# Designing a minibinder against an MmyB-like ligand binding domain

The target is an MmyB-like transcription regulator ligand binding domain-containing protein from Actinomycetes.

Target sequence: MSTVPVFVQNGRLDPIAANHLGRALFCFLFEDPERPMNAARFVFLDARAQDFYRDWESTAEQIVAILRTILHTEAGRNPYARALTDLVGELSTRSDQFRTLWASHIVRERRTGIKSIHHPIVGDLDLTYEGMQLAAEPELLLLAYAGVPGSASSDGLQLLAGWVAGKEYPSGAAISVQGNETATGA

Starting minibinder: ERIRNFGPLEAPGKPGRMLQVVVVNGVPRLVAVTPEEAERIERLAEEQSDDAVEALEEFLDELERRNRR

Here is the predicted structure of the unmutated complex.
């Protein structure tokens, strides 16, 4: 149950809800827990993204495909239409890679696949993912990730879950509060 | 599995808002829940019977109606 990282993002790809493991898996997005970073901005504008996503080019293509699908589907009725257009404009201005991919008209949306991550705490993870639109609010996208059972990636998620649980569990009063991942991280 | 419960989620910058994501027969639903309601969903998700699926769909419908208000 708690070993499945999950988050929900809106039609602009802002995270709007996540479980604890989801926040820990995408730690760079949630460095400011009150203002998580936009997923597309992370991929195209944050220098850490190309180390974090070992398959960055595939991830970048997926982000562009998602944005194009949302924009196409919701052009006339999307409450995020202006915000999405502004985001695309920003990414187009600041990222050559985004401009190139956007111009290529990638439209292949993937609902499942593999995400290859180099996590700063637990190391390399190859995770299956599922993207699902919520039925009542189709602009919202649910993302869930999993390691293949018995794989090193499944073990890595278990380690991350244990690290998160130690952080949330008040064993020894405040000692476990610190997410002292800084001992090994950037 | 016919019921996949992803447990409670938290919204960034929100005070105590508990949201639950549950997928029933491939249909993902997001609902605001109390702790008791989340616990009920978890028990139904553990059961995985035909009766549990039906009860959960009815319960989620009720919660979604509440949330739309």

All structures here are computed models, so every effect on binding is a prediction rather than a measurement.

## The first strand and its surroundings

The first design combines Arg4Lys, in the binder's first strand, with Glu42Asp, in its first helix, and its predicted affinity is lower than that of the start. Arg4 forms a salt bridge with target Glu130, which the shorter lysine only grazes despite keeping the charge. Binder Leu9 also loses contact with target Val6, while position 42 gives up a faint touch with target Met1. The lost bridge is a plausible cause, though the changes are not separated. The start remains the working design.

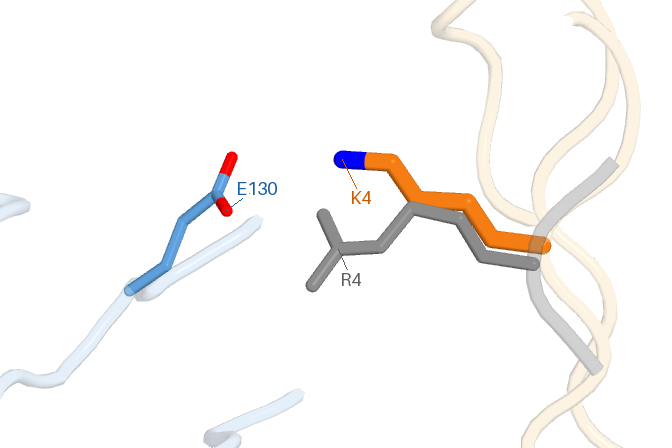
Arg4Lys beside target Glu130, with the old side chain in gray, the new one in orange and target residues in blue. The close-ups each come from a single predicted structure, whose polar contacts are dashed; the text follows the consensus of the predictions, so the two can differ.

Leu9Asn, further along the first strand, is predicted to diminish binding sharply. Leucine rests against target Val6, Ala17, Ala18 and Asn19, whereas the asparagine variant cannot be placed reliably on the target. A polar amide probably makes a poor cover for this largely nonpolar patch.

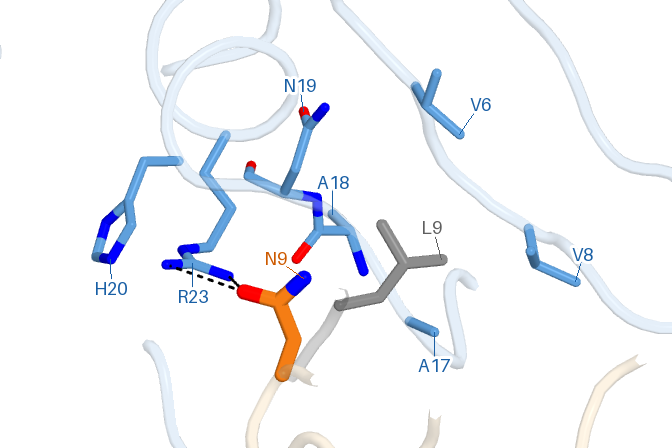
Leu9Asn with target Val6, Ala17, Ala18 and Asn19 among the residues drawn.

## The second and third strands

With Leu19Ala, in the second strand, predicted affinity is about the same. Leucine only brushes target Ala17, and alanine makes no lasting contact, so there seems to be little to lose. The working design keeps leucine.

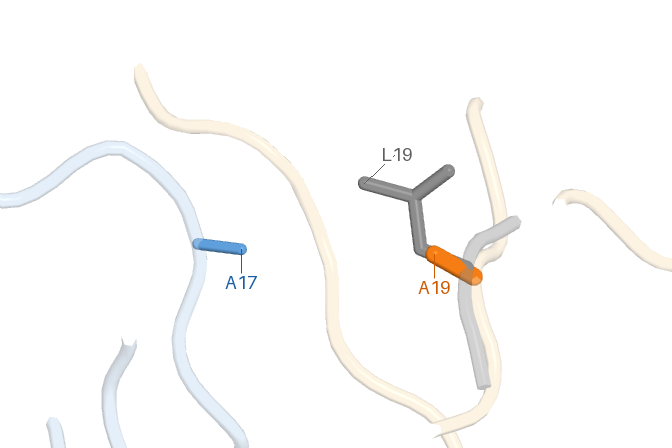
Leu19Ala near target Ala17.

Pro28Ala, in the third strand, is predicted to boost binding. Proline lies against target Met132 and Leu134. Alanine keeps only the Leu134 contact but adds a backbone hydrogen bond with target Ala135. Proline has no amide hydrogen and restricts the backbone, so replacing it likely lets the strand pair with the target. This becomes the working design.

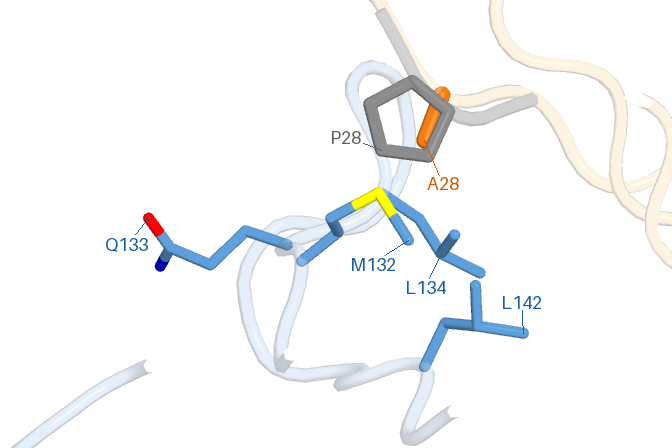
Pro28Ala with target Met132, Gln133, Leu134 and Leu142.

## Along the first strand

Glu10Gln together with Ala11Lys leaves predicted affinity essentially unchanged. Glutamine retains the backbone hydrogen bond with target Ala18 but loses glutamate's salt bridge with target Arg23. Lysine, like alanine, only skims target Ile16 and Ala17. The bridge appears dispensable, at least in this pairing, and neither change is kept.

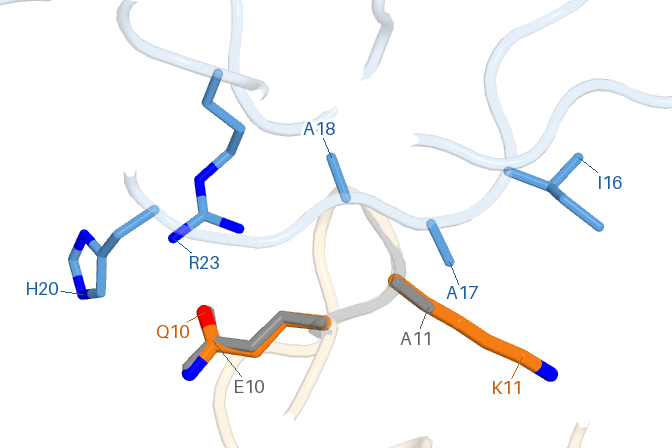
Glu10Gln and Ala11Lys near target Ile16, Ala17, Ala18 and Arg23.

A design carrying Arg4Phe and Leu9Gln is predicted to bind much worse. Its model is too uncertain for new contacts to be read. Phenylalanine cannot form a salt bridge with target Glu130, and glutamine again brings a polar group to the patch around target Val6 and Ala17. Either could contribute.

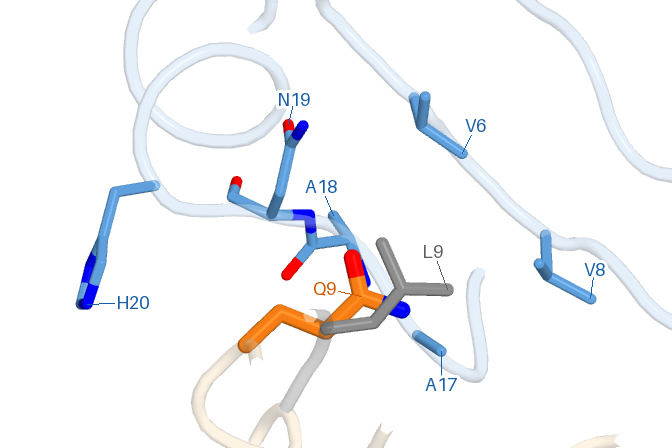
Leu9Gln with target Val6, Ala17, Ala18 and Asn19 among its neighbors.

Predicted affinity is lower for Phe6Met with Arg68His. In the working design, the binder's Phe6 ring spans target Val4, Val6, Met132, Leu142 and Ala144, while methionine holds only Ala144. Position 68, in the second helix, stays clear of the target with either residue, which points to the missing ring as the likelier cause.

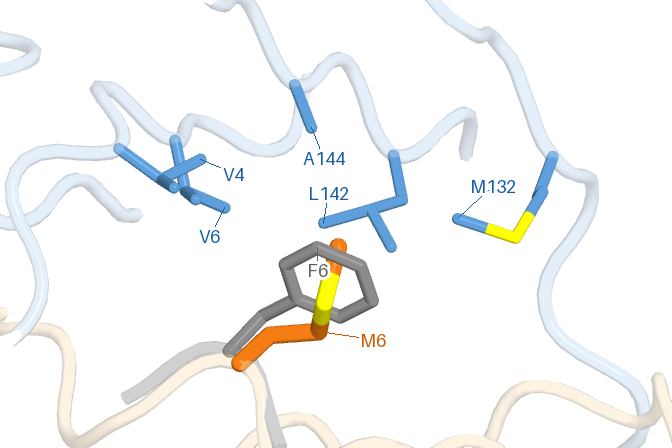
Phe6Met against target Val4, Val6, Met132, Leu142 and Ala144.

The next design, Phe6Tyr with Leu19Ile, is predicted to bind worse. Tyrosine preserves most of the ring's contacts but loses target Val4. Isoleucine remains marginal at target Ala17, and binder Leu30 gains a contact with target Val8. The added hydroxyl may sit poorly in a hydrophobic site, although its effect is not isolated.

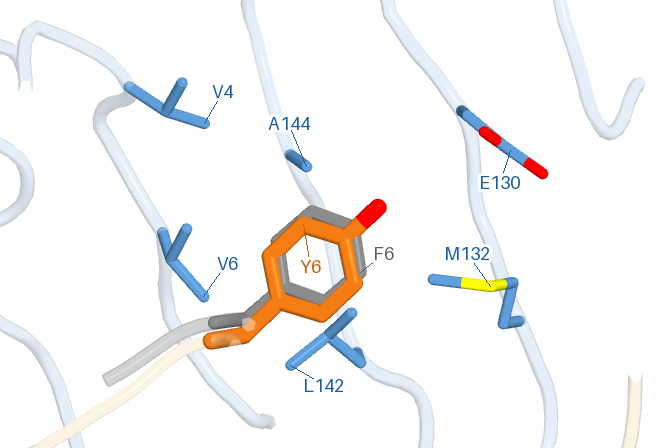
Phe6Tyr with target Val4, Val6, Glu130, Met132, Leu142 and Ala144.

## The loop and the neighboring strands

Combining Leu9Ile with the loop change Pro12Arg is predicted to diminish binding greatly. Isoleucine loses leucine's contact with target Val6, perhaps because it branches closer to the backbone. Arginine keeps proline's contacts with target Ile16 and Pro36 and adds a backbone hydrogen bond with Ile16, but the backbone bond between binder Gly13 and target Pro33 disappears. How the cost divides between the changes is unclear.

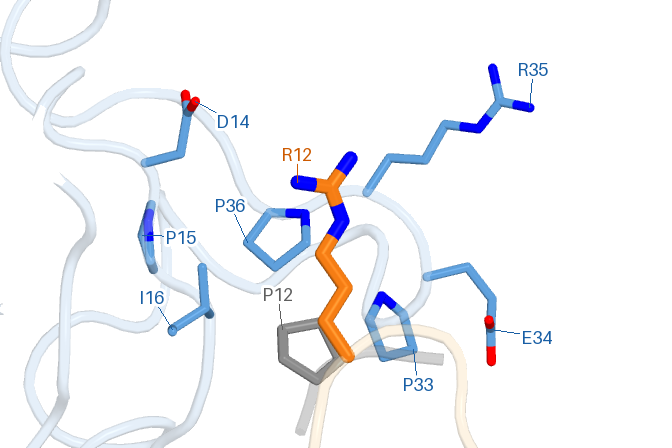
Pro12Arg near target Ile16, Pro33 and Pro36.

For Arg4Gln with the second-strand change Val21Asp, predicted affinity is far lower. No dependable bound arrangement emerges. Glutamine lacks the charge that pairs with target Glu130, and aspartate puts a charge where valine meets target Leu142. Burying a carboxylate against a hydrophobic surface is usually costly, so both changes are suspect.

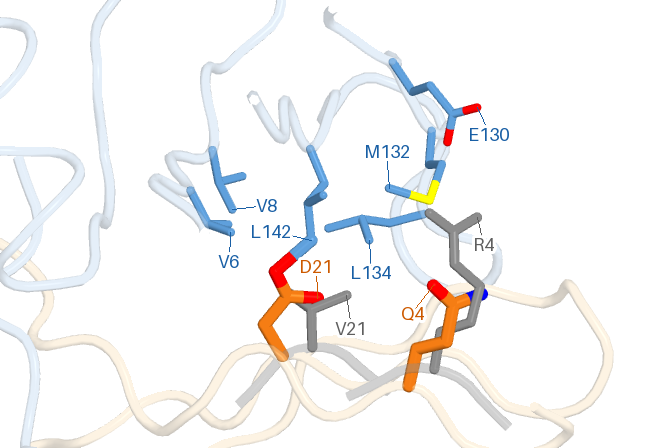
Val21Asp and Arg4Gln with target residues including Glu130 and Leu142.

Ala11Trp, in the first strand, is predicted to diminish binding. Tryptophan makes firmer contact with target Ile16 than alanine does, yet the bond from binder Gly13 to target Pro33 is lost. The bulky ring may disturb the adjacent loop, a reminder that added contact need not help.

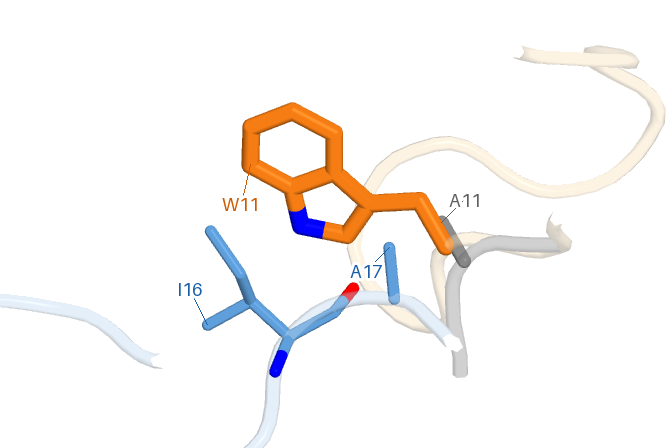
Ala11Trp beside target Ile16 and Ala17.

## The hydrophobic face around target Leu134 and Leu142

With Ala28Phe, the binder is predicted to bind far worse. The ring reaches target Gln133 and Leu142 as well as Leu134, but the backbone hydrogen bond with target Ala135 is gone. Its bulk probably holds the strand too far away to pair. Proline and phenylalanine thus both lack the bond that alanine makes.

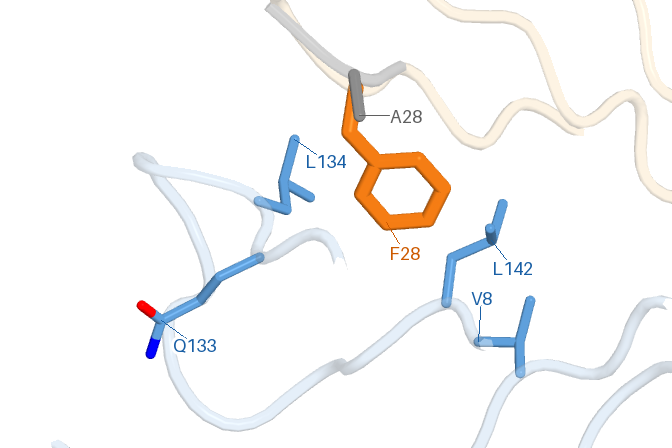
Ala28Phe with target Val8, Gln133, Leu134 and Leu142.

Phe6Ile with Glu10Met gives a much lower predicted affinity. The model no longer settles on a trustworthy complex. Isoleucine probably cannot cover the broad surface from target Val4 to Leu142 as the ring does, and methionine cannot form a salt bridge with target Arg23. The earlier tolerance of Gln10 makes position 6 the likelier source of the loss.

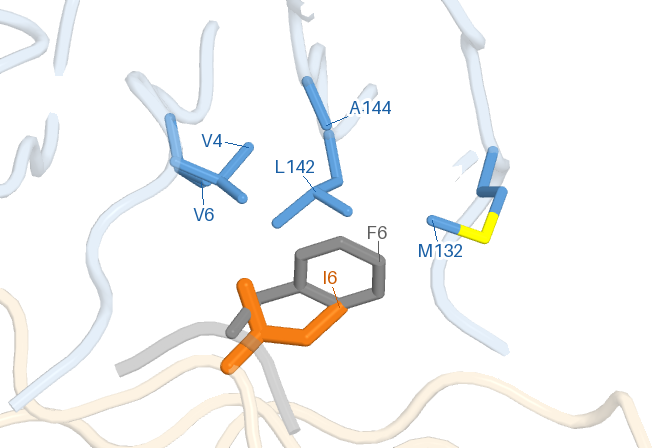
Phe6Ile among target Val4, Val6, Met132, Leu142 and Ala144.

Val21Ala with Glu42Asp is predicted to boost binding greatly. Alanine still touches target Leu142, and binder Leu30 gains contact with target Val8, while position 42 has no stable target contact before or after. A smaller nonpolar residue at 21 may let the surfaces settle closer, but the contacts do not fully explain so large a gain, and neither change is tested alone. The bond from binder Gly13 to target Pro33 is lost here too, so it seems inessential. Both changes enter the working design.

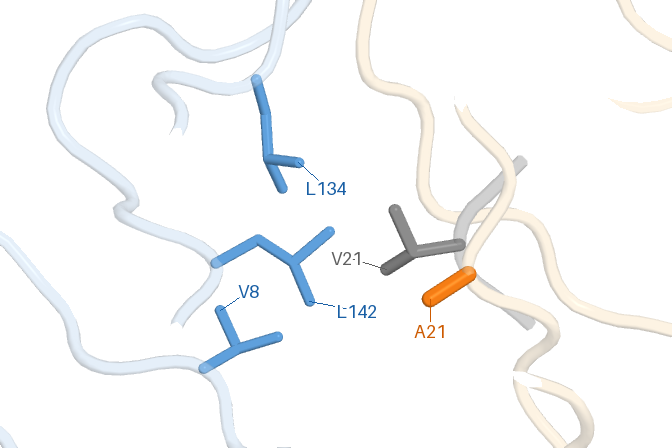
Val21Ala with target Val8, Leu134 and Leu142.

Pairing Phe6Met with the third-strand change Leu30Phe makes predicted affinity much lower. Methionine loses target Val4 and Val6 and only grazes Met132, Leu142 and Ala144. Phe30 adds target Ala17 to leucine's contacts with Val8 and Leu134, and binder Val23 meets target Met132. These additions apparently cannot replace the ring at position 6, and Phe30 may itself crowd the interface.

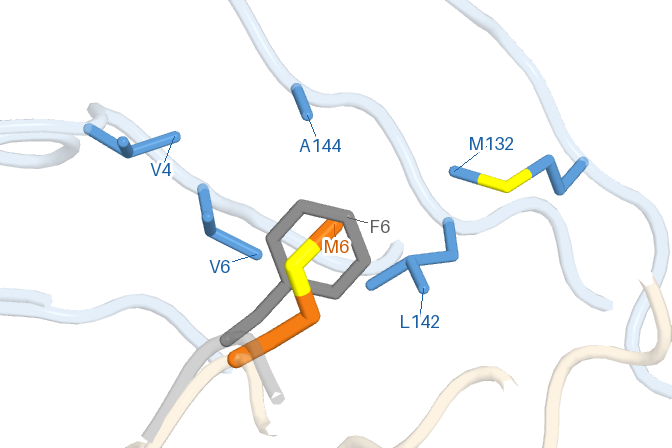
Phe6Met with target Val4, Val6, Met132, Leu142 and Ala144.

A design with Leu30Asn and Glu64Phe is predicted to bind much worse. Asparagine keeps target Leu134 but loses Val8, and it brings a polar group to a nonpolar surface. In the binder's second helix, Phe64 lies against target Ala136 and Glu137, where glutamate only brushed Ala136. Losing leucine is a plausible cause, though the new ring could share the blame.

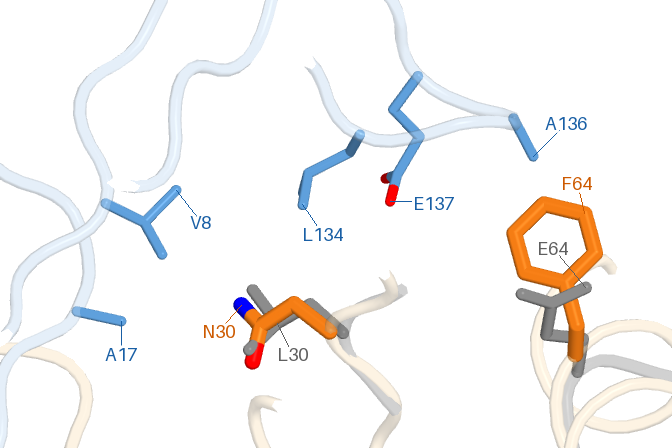
Leu30Asn and Glu64Phe with target Val8, Ala17, Leu134, Ala136 and Glu137.

## The first strand and loop near target Ile16

Pro8Ile with Pro12Val is predicted to bind better. Position 8 only skims target Asn19 with either residue, and binder Leu9 loses its contact with Asn19. Val12 retains target Ile16 and Pro36 and adds a backbone hydrogen bond with Ile16, probably through the amide hydrogen that proline lacks. Arg12 makes the same bond in a design with far lower predicted affinity, so the bond alone is no guarantee. There, Leu9Ile or the long charged side chain may outweigh it. Both new changes are kept, with the credit undivided.

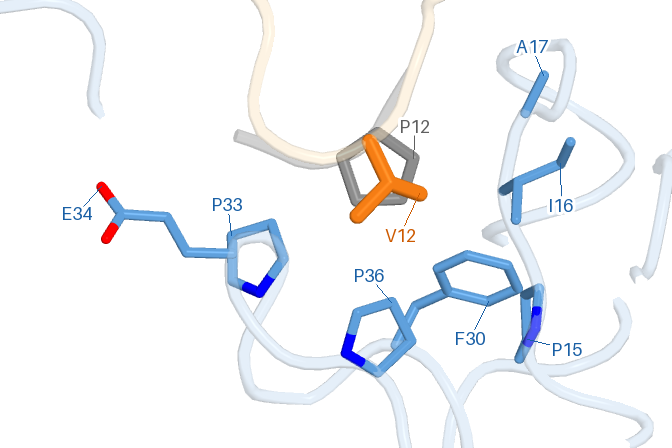
Pro12Val near target Ile16, Pro33 and Pro36.

## The whole interface

The best design carries Pro8Ile, Pro12Val, Val21Ala, Pro28Ala and Glu42Asp. Its interface is modeled with confidence, and its predicted affinity is far higher than that of the start.

Final sequence: ERIRNFGILEAVGKPGRMLQAVVVNGVARLVAVTPEEAERIDRLAEEQSDDAVEALEEFLDELERRNRR

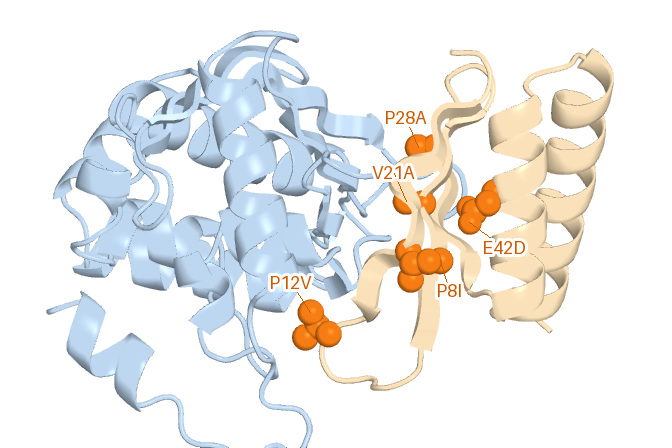
The final complex, with the target in pale blue, the binder in pale orange and side chains that differ from the start as orange spheres.

The predictions favor a binder that combines hydrophobic contact with backbone pairing. Phe6 covers target Val4, Val6, Met132, Leu142 and Ala144, Leu9 covers target Val6, Ala17 and Ala18, and Leu30 meets target Val8 and Leu134. Arg4 supplies a salt bridge to target Glu130. Every design replacing one of these residues has lower predicted affinity, although only position 9 is tested alone.

Small nonpolar side chains are favored at binder position 21, against target Leu142, and at position 28, against target Leu134. Backbone hydrogen bonds join binder positions 10, 12 and 28 to target Ala18, Ile16 and Ala135, respectively. The salt bridge to target Arg23 appears optional, as does a large side chain at binder position 19.

The models argue against polar or charged residues at binder positions 9, 21 and 30, bulky rings at 11 and 28, and proline at 28 and possibly 12, where the backbone needs to be free to pair with the target.